Substitutions in a minibinder against archaeal ribosomal protein eL30

The target, large ribosomal subunit protein eL30 from Archaea: MDVNRALRTVVLTGKAHIGIEQAKKAAKSGKAKMFVVAKNIKKEELETLKKLTKVPIYNYEGNNIQLGAACGKPFAISTLTIIEPGESNIMSLVS

The starting binder, a helical minibinder of 91 residues: MTRKERLAEIADSYGLPYDPDEPDDPERQERRLIRRARRSLRRQVEAMIREYRALVRNLRSEDDRERAEAYYLEIRAYLRTLDLLRELGAQ

Co-folded model of the target and the binder:
């Protein structure tokens, strides 16, 4: 599977939010189907998210700048919340 | 976390060269790293602000509002990081 292509497809055809605060909100509300976290996510943030939810968390192999680029953004992304995978096969990364 | 570990994390986060074991001029390397990190982060904040403004100008749904909130919170976090980098460079 090409993870970067799947991430771009989620952004283009699905529904996703950026950032740890939106991830916490989605974890509490039960709307998230999965999370994607950058290799260099702060340990405290990752542990906080793990405590709030049992929803799968995929560990992206790149850093936050690479994850941002994979999503088609010119800025870093440490946490991506996937609400709807759209036309992507992103959900096959977890399960 | 030590100052060296902090600097290494910064270098990794922004894809910048940093060698904590390089003996030539560690203060010069540190100043250059922090300056480049701040420049990179400013550019990212500016790009994020542009996307935020475009989204806010065309709000049509609750999903649009949630996305705008996400950008706003990330912009605030990045601005705090810029301040921390300035403080680190002043040490």
């Amino acid at each position: 599977m090409d993870v970067n292509r799947a991430l771009r497809t989620v952004v283009l055809t699905g529904k996703a939010h950026i950032g740890i605060e939106q991830a916490k909100k989605a974890a509490k509300s039960g709307k998230a189907k999965m999370f994607v976290v950058a290799k260099n996510i702060k340990k405290e943030e990752l542990e906080t998210l793990k405590k709030l939810t049992k929803v799968p968390i995929y560990n992206y192999e790149g850093n936050n700048i690479q994850l941002g680029a994979a999503c088609g953004k010119p800025f870093a992304i440490s946490t991506l919340t996937i609400i709807e995978p759209g036309e992507s096969n992103i959900m096959s990364l977890v399960s | 976390m030590t100052r060296k570990e902090r600097l290494a994390e910064i270098a990794d986060s922004y894809g910048l060269p940093y060698d904590p074991d390089e003996p030539d001029d560690p203060e010069r390397q540190e100043r250059r790293l922090i300056r480049r990190a701040r420049r990179s982060l400013r550019r990212q904040v500016e790009a994020m602000i542009r996307e935020y403004r475009a989204l806010v100008r065309n709000l049509r749904s609750e999903d649009d509002r949630e996305r705008a909130e996400a950008y706003y919170l990330e912009i605030r976090a990045y601005l705090r990081t810029l301040d921390l980098l300035r403080e680190l460079g002043a040490q």

The site on the target includes a strand from K15 to I18, the helix after it bearing E21, Q22 and K25, and a loop from K73 to A76. Target I18 and F75 offer nonpolar surface, while K31, N40, K42, N63 and N64 add polar groups. All structures here are computed, so every effect on binding is a prediction rather than a measurement. Each design is made from and compared with the template, meaning the best binder so far.

1. Does binding drop with P26->D, which replaces a proline in binder helix 2 that has no lasting contact with the target? No, predicted binding climbs, and D26 enters the template. The aspartate makes no lasting contact either, and binder D63 loses its salt bridge to target K15. The contacts do not explain the gain.

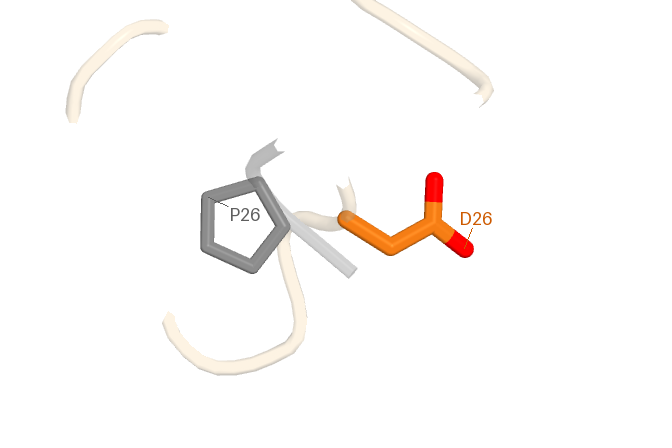
P26->D is shown with the old side chain gray and the new one orange; target residues, blue in close-ups, are too distant to appear. Throughout, dashed lines are the polar contacts of just the one model drawn; a bond that most other predictions lack is treated as absent in the text.

2. What is the impact of E51->Q/L73->R, where E51 in binder helix 2 forms a salt bridge with target K73 and lies against it and F75, and L73 in binder helix 3 rests on target E21? Strongly negative, most likely, so the template stays. The binder can no longer be placed reliably on the target, leaving its new contacts unknown. Both substitutions make it more positive near a lysine-rich site, but this design cannot show which does the harm.

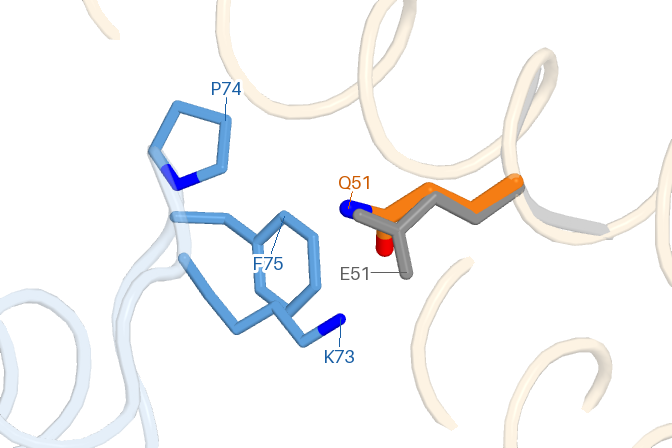
E51->Q is laid onto the template's pose beside target K73, P74 and F75.

3. How does the binder compare with the template after E74->M, which replaces a helix 3 glutamate lying against target I18 and G19? It is predicted to bind far more weakly and is set aside. No dependable bound arrangement emerges. Methionine might seem a good partner for isoleucine, but the glutamate's shape or polar tip may better suit the backbone around target G19.

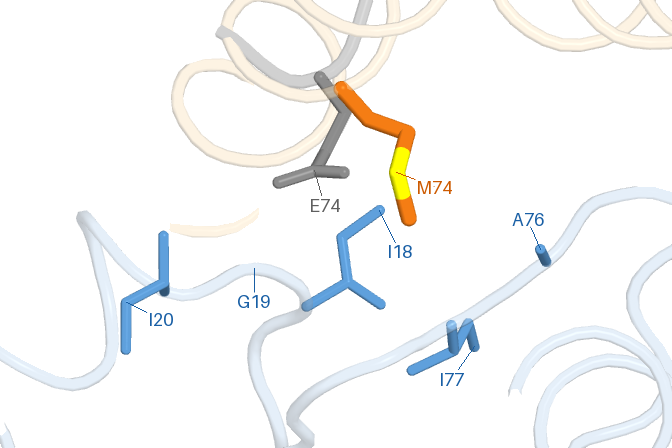
E74->M is laid onto the template's pose near target I18, G19, I20, A76 and I77.

4. Does Y78->W make a better binder, given that this helix 3 tyrosine hydrogen-bonds to the backbone of target A76? No, it is modelled as a much poorer one, and Y78 stays. Tryptophan only grazes target A76, and binder A70 loses contact with target I18. The larger ring lacks the hydroxyl and probably nudges the helix out of position.

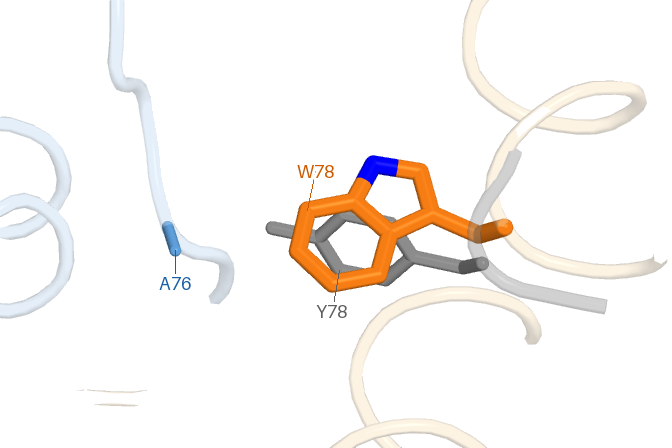
Y78->W appears beside target A76.

5. What consequence does D12->T/A70->Q have, when D12 in binder helix 1 hydrogen-bonds to target N40 and, through its own backbone, N63, while A70 in helix 3 sits against target I18 and Q22? Predicted binding becomes far weaker, and neither substitution is kept. The complex is too uncertain to read contacts from. Glutamine may be too large for the alanine's space, though the threonine could also be responsible.

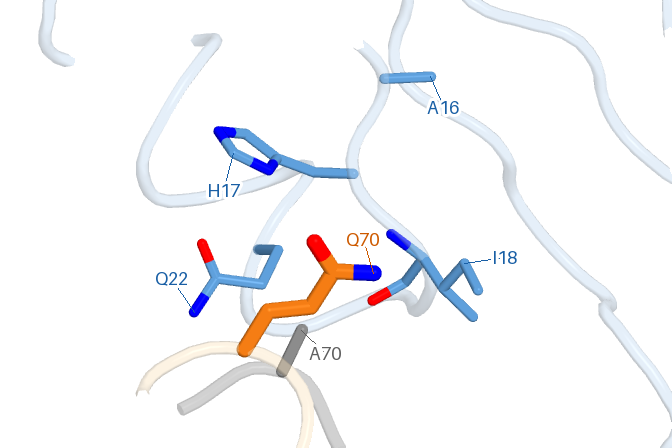
A70->Q is shown with target A16, H17, I18 and Q22.

6. Does binding drop with D12->E alone, which lengthens that same binder aspartate bonded to target N40 and N63? No, it is predicted to climb, and E12 joins the template. The glutamate lies against target N40 and bonds to it through the binder backbone, while binder E69 loses a hydrogen bond to target Q22. The extra methylene may let helix 1 settle more comfortably against the asparagine.

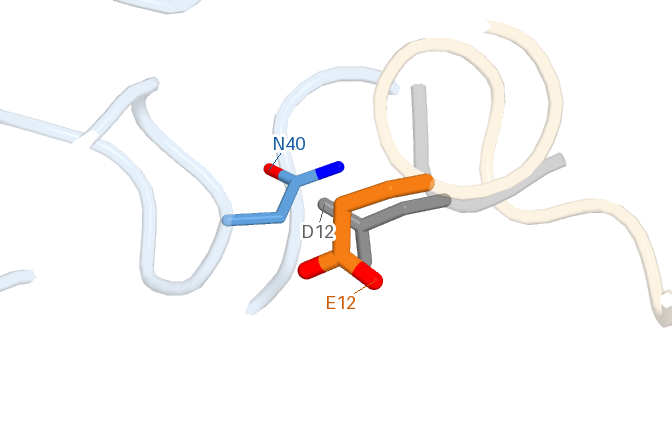
D12->E appears beside target N40, with the old binder laid onto the new pose.

7. How would you describe the impact of E69->D, which shortens a helix 3 glutamate that forms a salt bridge with target K25? Very negative, most likely, and E69 remains. The aspartate merely brushes target Q22 and makes no salt bridge. Hydrogen bonds from binder D63 to target H17 and from the binder E66 backbone to target Q22 also disappear. Since the charge is unchanged, the likely causes are aspartate's shorter reach and poorer fit in a helix.

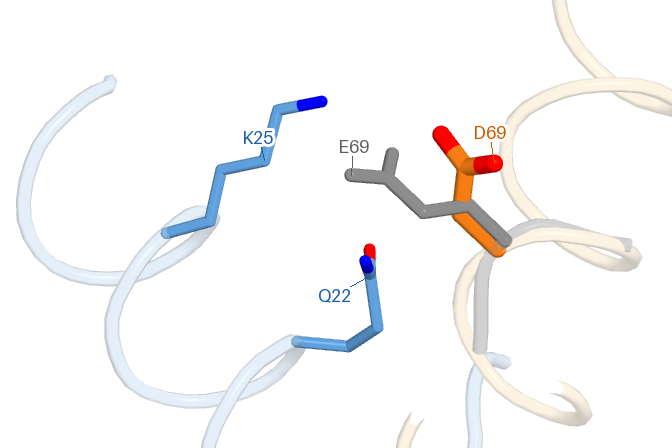
E69->D is shown with target Q22 and K25.

8. How does D63->A/A70->T bind relative to the template, in which binder D63 touches target K15 and hydrogen-bonds to H17, and binder A70 meets target I18 and Q22? Far more weakly, by prediction, so the template is unchanged. The model gives no trustworthy placement. A branched threonine could crowd the target, and alanine cannot make the aspartate's hydrogen bond, but these effects cannot be separated here.

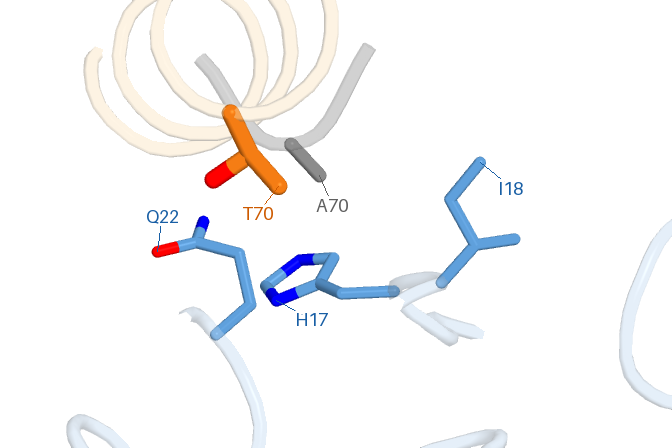
A70->T is laid onto the template's pose near target H17, I18 and Q22.

9. Is the binder better with Q44->N, which shortens a helix 2 glutamine that rests on target F75 and hydrogen-bonds to the backbone of target A76? No, it is expected to be poorer, and Q44 is retained. Asparagine keeps both interactions, so the contacts alone do not account for the loss. Perhaps the shorter side chain makes them with less favorable geometry.

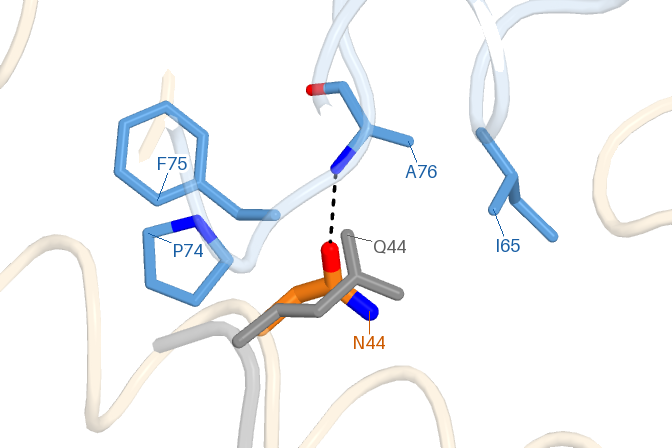
Q44->N appears among target I65, P74, F75 and A76.

10. What does L33->F/A70->G do to binding, where L33 in binder helix 2 has no persistent target contact and A70 sits against target I18 and Q22? Computed binding becomes stronger, and both substitutions pass into the template. F33 likewise has no persistent contact, and G70 only skims the alanine's partners. Binder E66 gives up its salt bridge with target K31, instead lying against and pairing with target K25 and gaining a hydrogen bond to Q22. Removing the methyl group may let helix 3 sit differently, although F33 could contribute from within the binder.

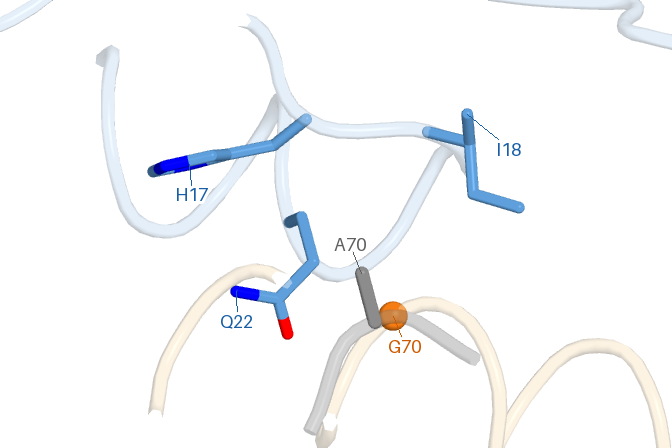
A70->G is shown with target H17, I18 and Q22.

11. Does binding drop with E12->D/G70->A, which restores the starting residues where binder E12 bonds through its backbone to target N40 and G70 skims target I18 and Q22? Yes, it drops in the prediction, so E12 and G70 stay. D12 keeps the backbone bond, A70 again presses on target I18 and Q22, and binder R67 gains contact with target H17. Binder E66 returns to target K31, losing a hydrogen bond to Q22 and its close fit against K25, while binder E62 loses its salt bridge to target K31. The result agrees with designs 6 and 10 without isolating either reversal.

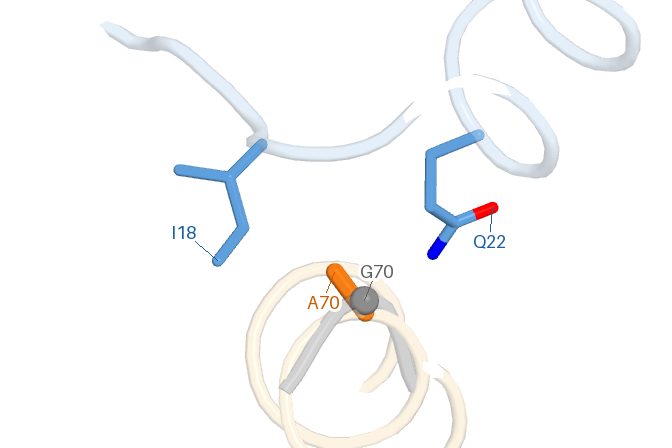
G70->A appears beside target I18 and Q22.

12. What impact should we expect from A47->E, at a helix 2 alanine touching target F75? A negligible one, most likely, and the template keeps A47. The glutamate reaches target P74 as well as F75. There seems to be room for a longer side chain, but little reward for placing a charged one beside these nonpolar rings.

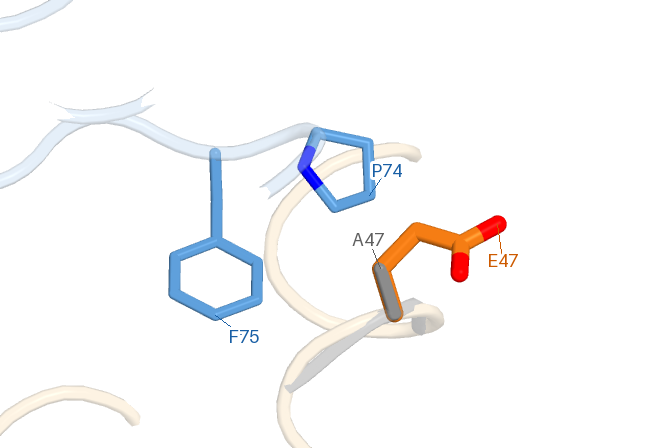
A47->E is shown with target P74 and F75.

13. How does the binder fare with E51->P, which removes the glutamate that lies against target K73 and F75 and pairs with the lysine's charge? It is predicted to bind about as the template does, and is not carried forward. Proline makes no lasting target contact, while binder A47 picks up target P74. The salt bridge appears dispensable, which casts suspicion on L73->R in design 2, though that design had an earlier template.

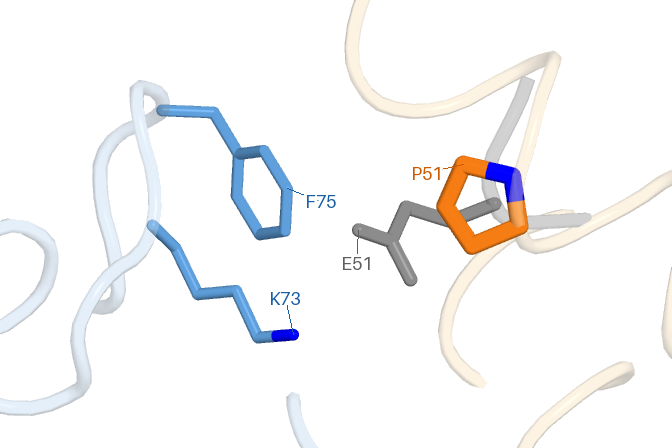
E51->P appears near target K73 and F75.

14. Is M48->F/E87->R a better binder than the template, where M48 in helix 2 leans on target F75 and E87 in helix 3 has no regular target partner? No, they are computed to be on par, and the template stands. F48 touches target I18 as well as F75, binder A47 gains target P74, and R87 finds no steady partner. Either nonpolar side chain at position 48 probably covers this patch adequately.

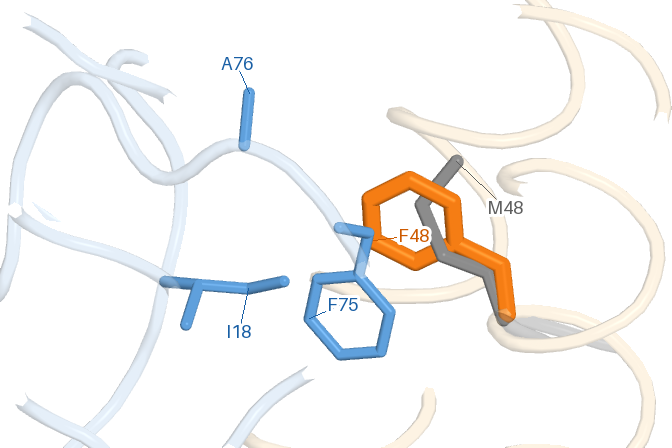
M48->F is shown with target I18, F75 and A76.

15. What follows from E12->K, which reverses the charge of the helix 1 residue whose backbone bonds to target N40? Predicted binding is essentially unchanged, and E12 is kept. Lysine preserves the backbone bond. Together with design 6, this suggests that a longer, helix-friendly side chain matters more here than its charge.

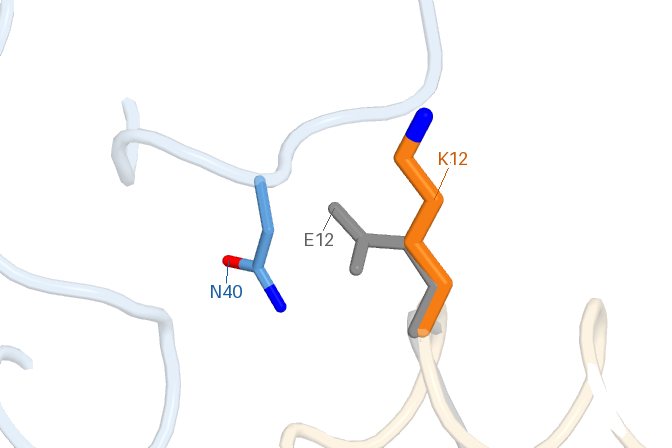
E12->K appears beside target N40.

16. Does binding drop with E51->S, which puts a small polar residue in place of the glutamate that touches target F75 and forms a salt bridge with target K73? No, it holds steady in the prediction, and the template stays. Serine has only a glancing contact with target F75. As with proline, the glutamate's interactions seem to add little.

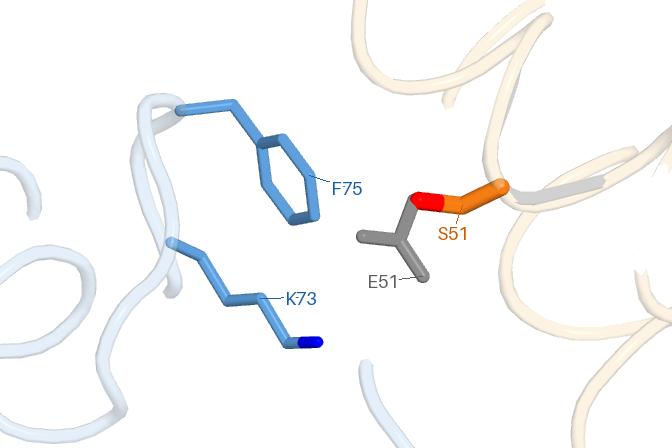
E51->S is shown with target K73 and F75.

The best design carries D12->E/P26->D/L33->F/A70->G. It is predicted to bind far better than the starting binder, with a confidently modelled interface.

Its sequence: MTRKERLAEIAESYGLPYDPDEPDDDERQERRFIRRARRSLRRQVEAMIREYRALVRNLRSEDDRERAEGYYLEIRAYLRTLDLLRELGAQ

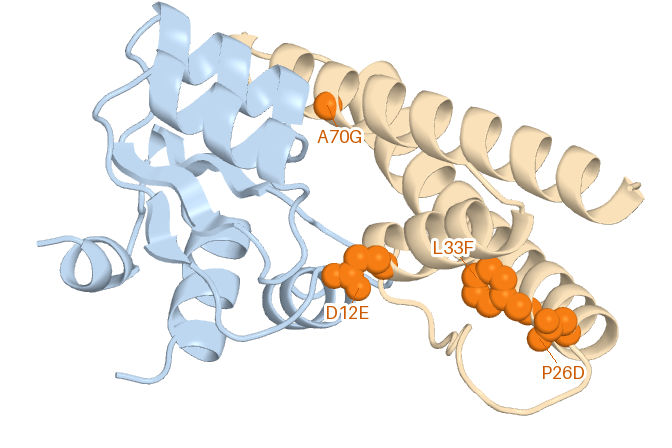
The whole final complex has the target in pale blue and the binder in pale orange, with side chains that differ from the start as orange spheres.

The predictions favor a binder that covers target I18 and F75 with nonpolar side chains and surrounds them with polar groups of sufficient reach. In binder helix 3, Y71 touches both, although it is never varied. The favored residues nearby are E74 against target I18, E69 reaching target K25, and tyrosine at 78, with binder D63 and E66 engaging target H17, Q22 and K25 between them. Binder position 70 seems best kept very small, and L73 is prudent to retain, though both change only alongside other substitutions. In helix 2, the predictions favor glutamine at 44 for the backbone of target A76, and accept methionine or phenylalanine at 48. Position 12 bonds to target N40 through its backbone and does about equally well with glutamate or lysine, while positions 47 and 51 tolerate the single substitutions tried.

The changes to avoid, on these predictions, are shortening binder Q44 or E69, replacing E74 with methionine, enlarging Y78 to tryptophan and, probably, adding bulk at 70 or arginine at 73. Extra contact with the target does not by itself improve predicted binding.